Engineer: The target is dihydroneopterin aldolase from Pseudomonadota: MYLHPKLADCRRIFIKNFRLDMEIGAYTHEKNKFQHVLVNIEFWVPLALNTPKNDELEEIVNHDFVRPGIQAIVARGHINLQETLCDAIVDLILQHPLVVATRVSTEKREVYPDCESAGVEVFRFKPE

The starting nanobody, numbered sequentially like the target, is: QVQLVESGGGLVQAGGSLRLSCTASGYTSGILIMAWYRQAPGKERELVAAISFSGNTEYADSVKGRFTISRDNTKNTVSLQMDSLKPEDTAVYYCNAIRMDYEEETVSTFWGQGTQVTVSS

Computed backbone of the complex, before any changes:
Amino acid sequence: MYLHPKLADCRRIFIKNFRLDMEIGAYTHEKNKFQHVLVNIEFWVPLALNTPKNDELEEIVNHDFVRPGIQAIVARGHINLQETLCDAIVDLILQHPLVVATRVSTEKREVYPDCESAGVEVFRFKPE
Amino acid sequence: QVQLVESGGGLVQAGGSLRLSCTASGYTSGILIMAWYRQAPGKERELVAAISFSGNTEYADSVKGRFTISRDNTKNTVSLQMDSLKPEDTAVYYCNAIRMDYEEETVSTFWGQGTQVTVSS
């Protein structure tokens, strides 16, 4: 793995294959129905701010905010584009005060009969 | 807590324009989505427009092409430009925000007190 220099001395925190049933897609045949979406999330927090000394939960950045935040984003209703969903999840994660970068992917699992999925991915540093 | 304060409502002739504004104050970090809802007498509150932190927008079909939502993240303000107004747009318009509390790991929803928009024919 190649690590970007700005991520040196960061802890990587992740949620793998979060399964989400939601309305998504820009085409007419996608309206008013649910699709299975997989979401993959990674984010980075500086080790100086995320290294426990007393084995206590308060000493680290917990990933427990991620799933409720995503569920709130999708609860509003139909989303047309995977890029829109992906960017909204990035906004959720980068607004966490201790997070410095994130990588988010979404993939629709029911687009093509001969593919497992089709999706989009973004990596972003928190703006200064 | 987040406090949402609306302004800009009023009486306008059909075909006219109004601009609504809403400013968030208090704990404004972590606001994920800001939106405008409306409620006409005897009807349920309905989404009019929503805008994400990064600027992605959604509109109700009944207002597409006539209304424009925008957001200023530095001032925590969301605005709704309403053009080509029709009598059926008459309603109380409510500002709405969805916020993540990263310490409690909970999502909360906040509402303004509403501003009346009346469109006369």

Analyst: All structures and effects on binding discussed here are computed predictions, not laboratory measurements.

Engineer: The first step changes the binder's alanine 50 to glycine and glutamate 58 to arginine, both in CDR2. Ala50 grazes the target's Arg76, and Glu58 forms a salt bridge with it. What happens?

Analyst: The pair is predicted to be advantageous and becomes the running best. Gly50 has no stable contact, while Arg58 hydrogen-bonds to Arg76's backbone. The binder's Asn96 gains a hydrogen bond to Arg76, and its Ile98 packs against the target's Ala72. These gains may outweigh the lost salt bridge, but neither mutation can be credited alone.

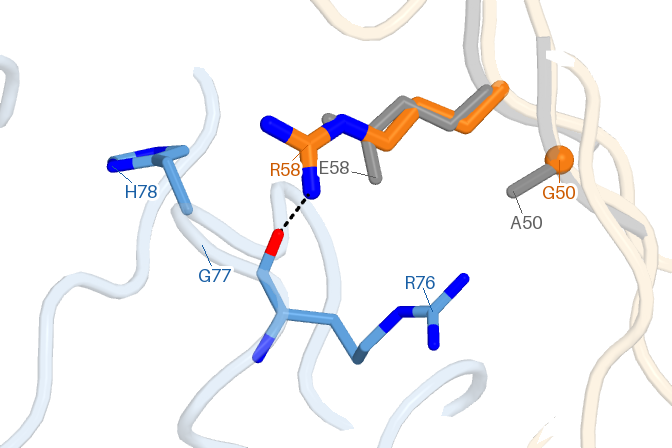
Alanine 50 to glycine and glutamate 58 to arginine near Arg76, Gly77 and His78, with old side chains gray, new ones orange and target residues blue. Dashes in these pictures mark polar contacts in a single prediction; the text counts only contacts that most of the models share.

Engineer: What about glycine 50 to tryptophan, where the binder now has no lasting contact?

Analyst: It is predicted to be tolerated, with essentially no change, so Gly50 stays. Trp50 reaches the target's Ile79. There seems to be room for a large ring, but little reward for it.

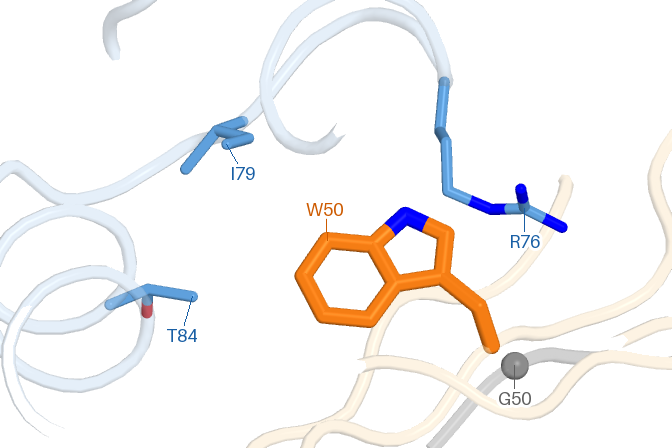
Glycine 50 to tryptophan, with the target's Arg76, Ile79 and Thr84.

Engineer: In CDR3, Ile98 rests against the target's Ala72. How does isoleucine 98 to leucine fare?

Analyst: This mutation is expected to enhance affinity and joins the running best. Leu98 touches Ala72, Ile73 and Arg76, and the binder's Leu32 now reaches Ile73 too. Leucine branches farther from the backbone than isoleucine, which probably fits the surface of this target helix better.

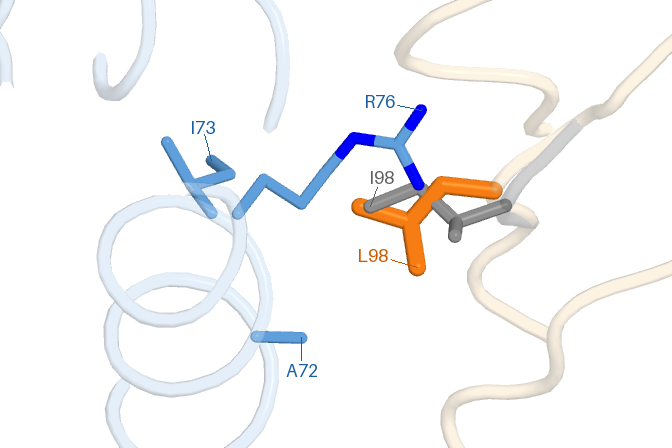
Isoleucine 98 to leucine, with the target's Ala72, Ile73 and Arg76.

Engineer: And leucine 98 to proline, at that same contact with Ala72, Ile73 and Arg76?

Analyst: That is predicted to be severely damaging, and Leu98 stays. No reliable bound arrangement emerges, so there are no contacts to interpret. Proline has less reach and lacks a backbone NH, which could disturb the base of CDR3.

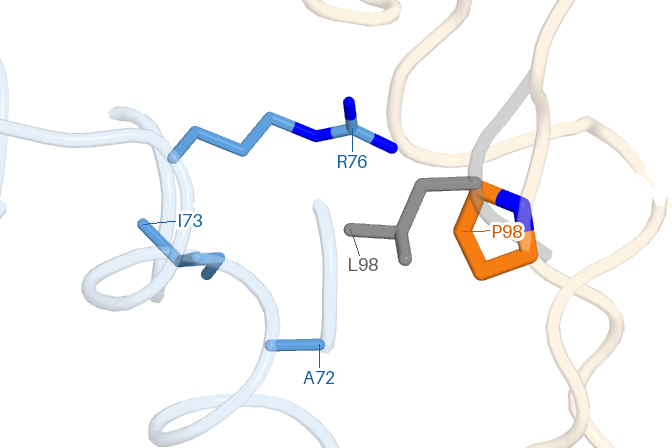
Leucine 98 to proline, with the target's Ala72, Ile73 and Arg76.

Engineer: The binder's Tyr102, also in CDR3, packs against the target's Phe65, Gln95, His96 and Pro97, and hydrogen-bonds to the backbone of Leu92. What does tyrosine 102 to leucine do?

Analyst: It is expected to reduce affinity sharply, so it is dropped. The binder's placement becomes uncertain. Leucine is hydrophobic but has neither the flat ring nor the hydroxyl, and this site may need both.

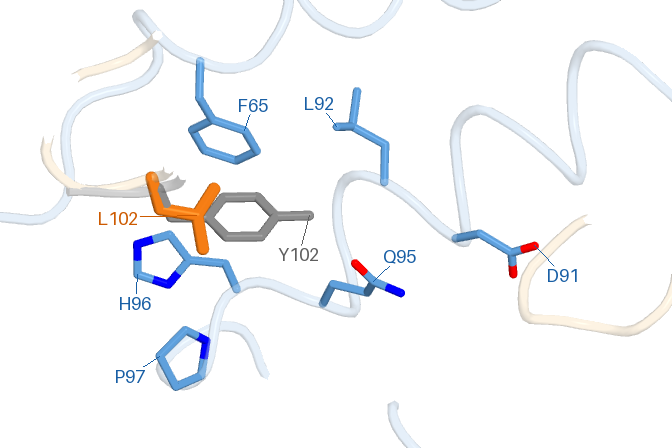
Tyrosine 102 to leucine, with target residues including Phe65, Leu92, Gln95, His96 and Pro97.

Engineer: In CDR1, Leu32 lies against the target's Ile73 and Leu92. What comes of leucine 32 to threonine?

Analyst: Threonine is predicted to be highly damaging, leaving the running best unchanged. It touches Leu92 and Gln95, but both it and the binder's Leu98 are off Ile73. Around the target's Asp91, the binder's Ser52 and Asn56 gain hydrogen bonds, while Phe53 loses its packing and Ser54 its backbone bond. A shorter, more polar residue probably cannot bridge the two hydrophobic side chains.

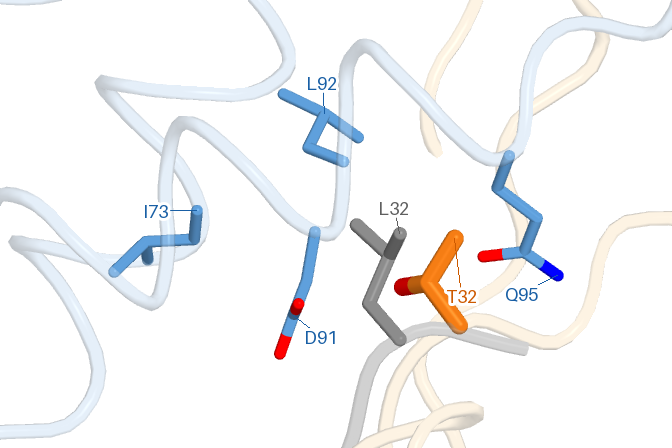
Leucine 32 to threonine, with the target's Ile73, Asp91, Leu92 and Gln95.

Engineer: This step combines leucine 98 to tryptophan with tyrosine 102 to phenylalanine. Leu98 covers the target's Ala72, Ile73 and Arg76, while Tyr102 sits among Phe65, Gln95, His96 and Pro97 and bonds to Leu92. What is the result?

Analyst: Together they are expected to reduce affinity greatly, and neither is kept. No dependable complex is predicted. Tryptophan may crowd the helix, and phenylalanine lacks the hydroxyl, but this step cannot separate those effects.

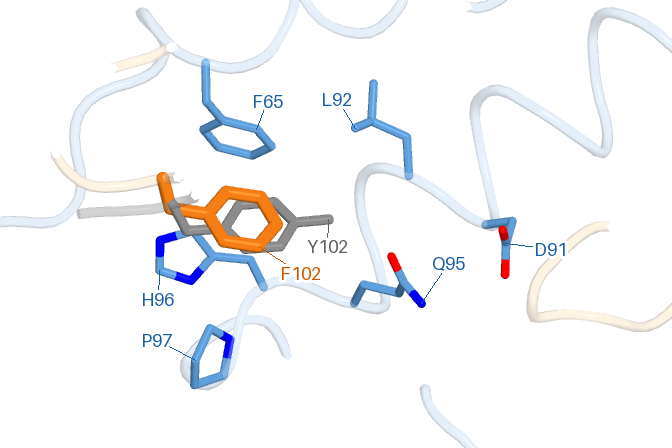
Tyrosine 102 to phenylalanine in the double mutant, with target residues including Phe65, Leu92, Gln95 and His96.

Engineer: Then what about tyrosine 102 to phenylalanine alone, with those same ring contacts and the Leu92 bond at stake?

Analyst: Alone, it is predicted to be damaging, though less so than the pair, and Tyr102 stays. Phe102 retains all four packing partners but loses the hydrogen bond, suggesting that the hydroxyl matters in its own right. The comparison also implies that Trp98 adds harm in the double mutant.

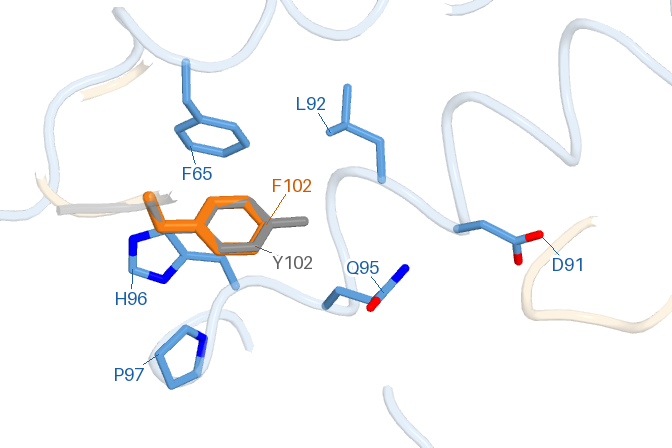
Tyrosine 102 to phenylalanine alone, with target residues including Phe65, Leu92, Gln95, His96 and Pro97.

Engineer: Phe53 in CDR2 leans on the target's Asp91 and Gln95. How does phenylalanine 53 to serine compare?

Analyst: Serine is expected to reduce affinity, so it is set aside. It hydrogen-bonds to both residues, and the binder's Tyr102 gains packing against Leu92. Exposed polar groups can already bond to water, so the new bonds may be worth less than the surface the ring covers.

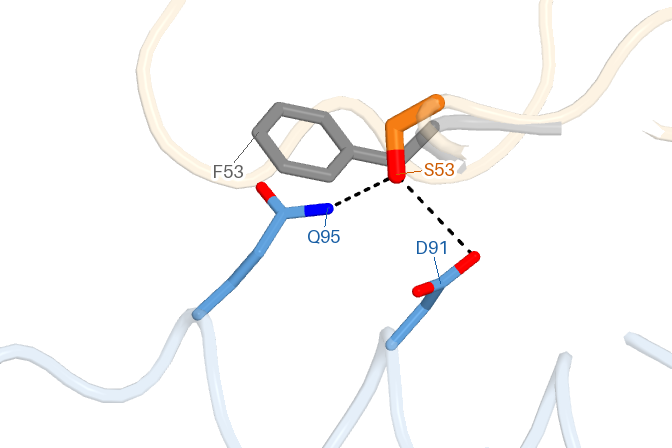
Phenylalanine 53 to serine, with the target's Asp91 and Gln95.

Engineer: Suppose we change tyrosine 102 to valine, at the site formed by the target's Phe65, Leu92, Gln95, His96 and Pro97?

Analyst: The change is predicted to be very damaging and is not carried forward. Val102 reaches only Pro97. The binder's Ile31 loses its backbone bond to Gln95, Leu32 leaves Ile73, and Phe53 leaves Asp91. New contacts pair the binder's Leu32, Glu105 and Val107 with the target's Gln95, His96 and Gly69, respectively. Valine seems too short to anchor the loop, letting the interface shift.

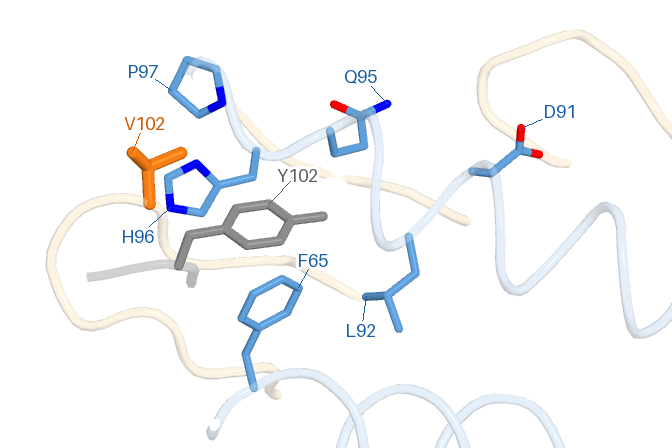
Tyrosine 102 to valine, with target residues including Phe65, Leu92, Gln95, His96 and Pro97.

Engineer: What about leucine 98 to serine with tyrosine 102 to asparagine? One old residue packs along the target's Ala72, Ile73 and Arg76, and the other fills the site beside Phe65 and bonds to Leu92.

Analyst: A large reduction in affinity is expected, so both are discarded. The binder has no convincing position on the target. Small polar residues presumably give up too much packing, though each mutation's share is unknown.

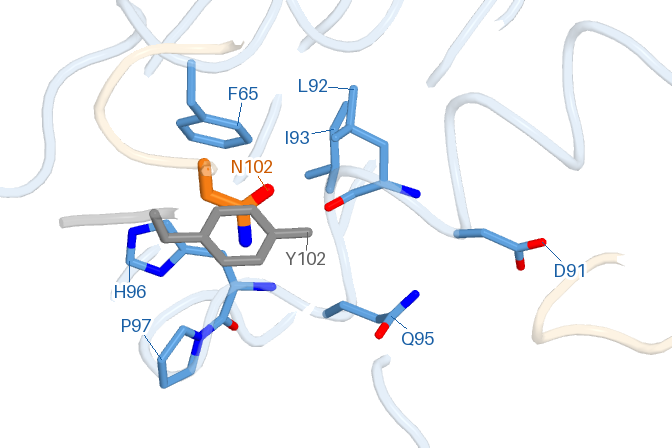
Tyrosine 102 to asparagine, with the variant laid onto the earlier design's pose, near target residues including Phe65, Leu92, Ile93 and His96.

Engineer: Glu105 in CDR3 hydrogen-bonds to the target's Asn62 and touches Phe65 and Asp64, whose negative charge it shares. What does glutamate 105 to asparagine do?

Analyst: It is predicted to be tolerated, with no clear gain, and the running best keeps Glu105. Asn105 still touches Asp64 and Phe65, and trades the Asn62 bond for one to Phe65's backbone. The charge repulsion may be mild, or its relief may be offset by that trade.

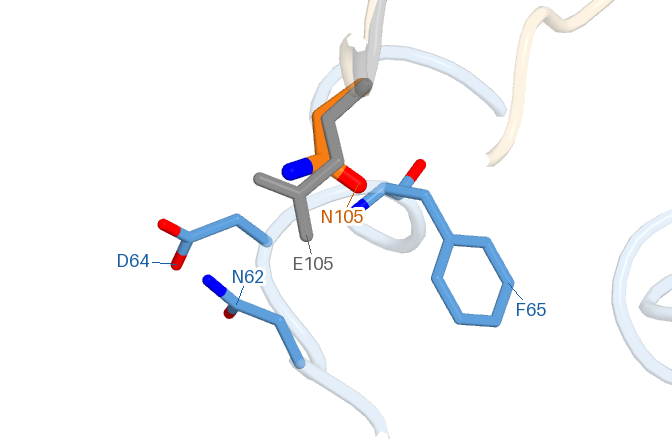
Glutamate 105 to asparagine, with the target's Asn62, Asp64 and Phe65.

Engineer: Thr109 in CDR3 only brushes the target's Arg76. And if we change threonine 109 to arginine?

Analyst: That is expected to reduce affinity substantially, so Thr109 remains. Arg109 brings a positive charge close to Arg76, and the binder's Leu98 loses its contact there. Repulsion probably disturbs the packing, showing how a marginal position can still do harm.

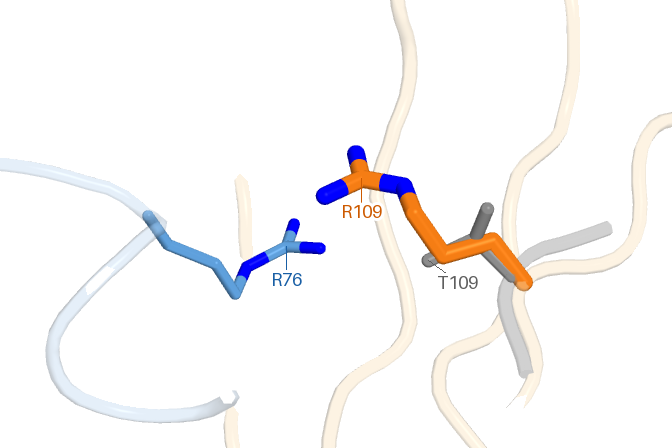
Threonine 109 to arginine, with the target's Arg76.

Engineer: Another step pairs phenylalanine 53 to histidine with arginine 58 to tyrosine. Phe53 covers the target's Asp91 and Gln95, and in the running best Arg58 hydrogen-bonds to the backbone of His78. How does it come out?

Analyst: The combination is predicted to be strongly damaging and is not adopted. His53 keeps both packing partners, while Tyr58 merely skims His78. The binder's Ile33 gains contact with Ile73, and its Ser52 bonds to Asp91. The lost backbone bond is a plausible cause, but histidine's greater polarity could also contribute.

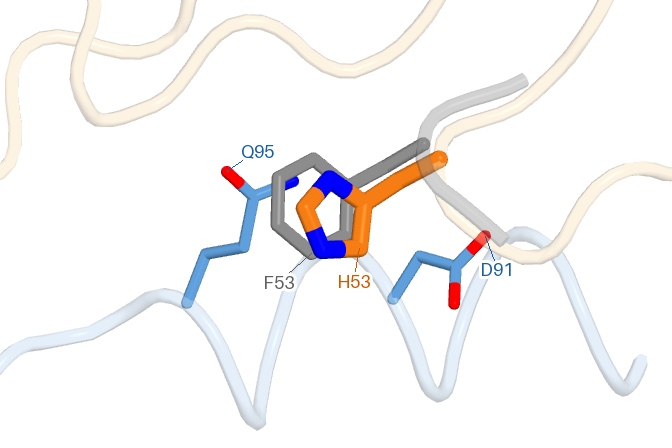
Phenylalanine 53 to histidine in the double mutant, with the target's Asp91 and Gln95.

Engineer: Back where Leu32 spans the target's Ile73 and Leu92, what about leucine 32 to tyrosine?

Analyst: Tyrosine is expected to reduce affinity steeply, so Leu32 stays. Tyr32 keeps both partners, touches Gly69 and bonds to its backbone. The binder's Ser52, Asn56 and Arg58 gain contacts with the target's Asp91, Asp87 and Gly77, respectively. However, the binder's Ile33 comes off Arg76, and Leu98 comes off Ile73, as it does with Thr32. Leucine's size seems to let its neighbors pack properly.

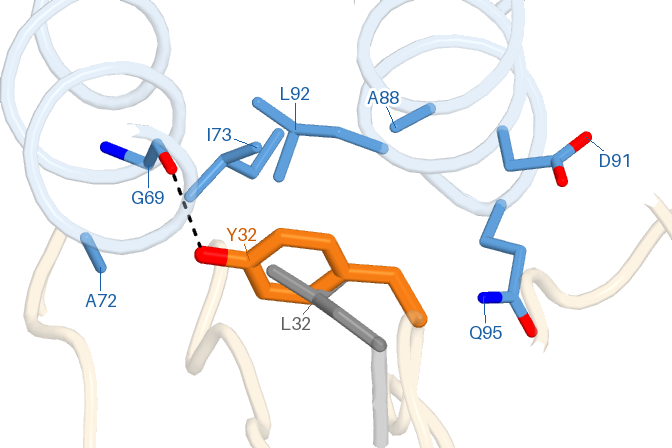
Leucine 32 to tyrosine, with target residues including Gly69, Ile73, Leu92 and Gln95.

Engineer: What happens with arginine 58 to tyrosine alone, at the hydrogen bond to the target's His78 backbone?

Analyst: This is predicted to be severely damaging, and Arg58 is retained. Tyr58 makes no persistent target contact. Arginine's long, flexible side chain can probably reach a backbone carbonyl that the rigid ring cannot. This mutation could account for the loss in the earlier pair, leaving His53's own effect unresolved.

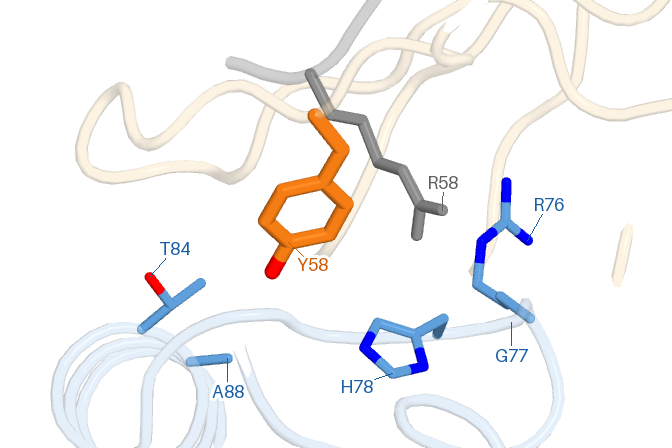
Arginine 58 to tyrosine, with target residues including Arg76, Gly77 and His78.

Engineer: Which design is best overall?

Analyst: The one carrying alanine 50 to glycine, glutamate 58 to arginine and isoleucine 98 to leucine. It is expected to enhance affinity greatly over the start, and its interface is confidently predicted.

Its sequence is: QVQLVESGGGLVQAGGSLRLSCTASGYTSGILIMAWYRQAPGKERELVAGISFSGNTRYADSVKGRFTISRDNTKNTVSLQMDSLKPEDTAVYYCNALRMDYEEETVSTFWGQGTQVTVSS

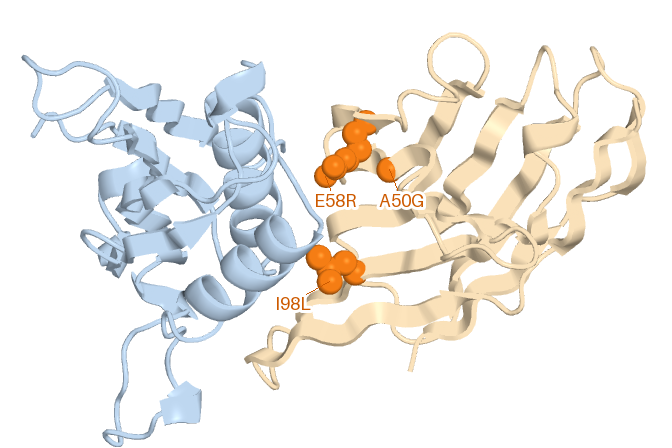
The whole final complex, with the target pale blue, the binder pale orange and side chains that differ from the start as orange spheres.

Engineer: So what does this target want from a binder?

Analyst: The predictions favor closely fitted packing on its helices, supported by hydrogen bonds to its backbone. That means leucine at binder positions 32 and 98, covering the target's Ala72, Ile73, Arg76 and Leu92. Position 102 favors tyrosine, with its ring beside Phe65 and its hydroxyl reaching Leu92's backbone. Phenylalanine suits position 53, over Asp91 and Gln95, and arginine suits 58, reaching His78's backbone. The binder's Ile31, Ser54, Asn96, Met100 and Val107 also make contacts, though no step tests them.

Positions 50 and 105 appear more forgiving. The predictions argue against shrinking or enlarging Leu32, placing proline at 98 or tyrosine at 58, removing Tyr102's ring or hydroxyl, trading Phe53's ring for a small polar group, and putting positive charge at 109, beside the target's Arg76.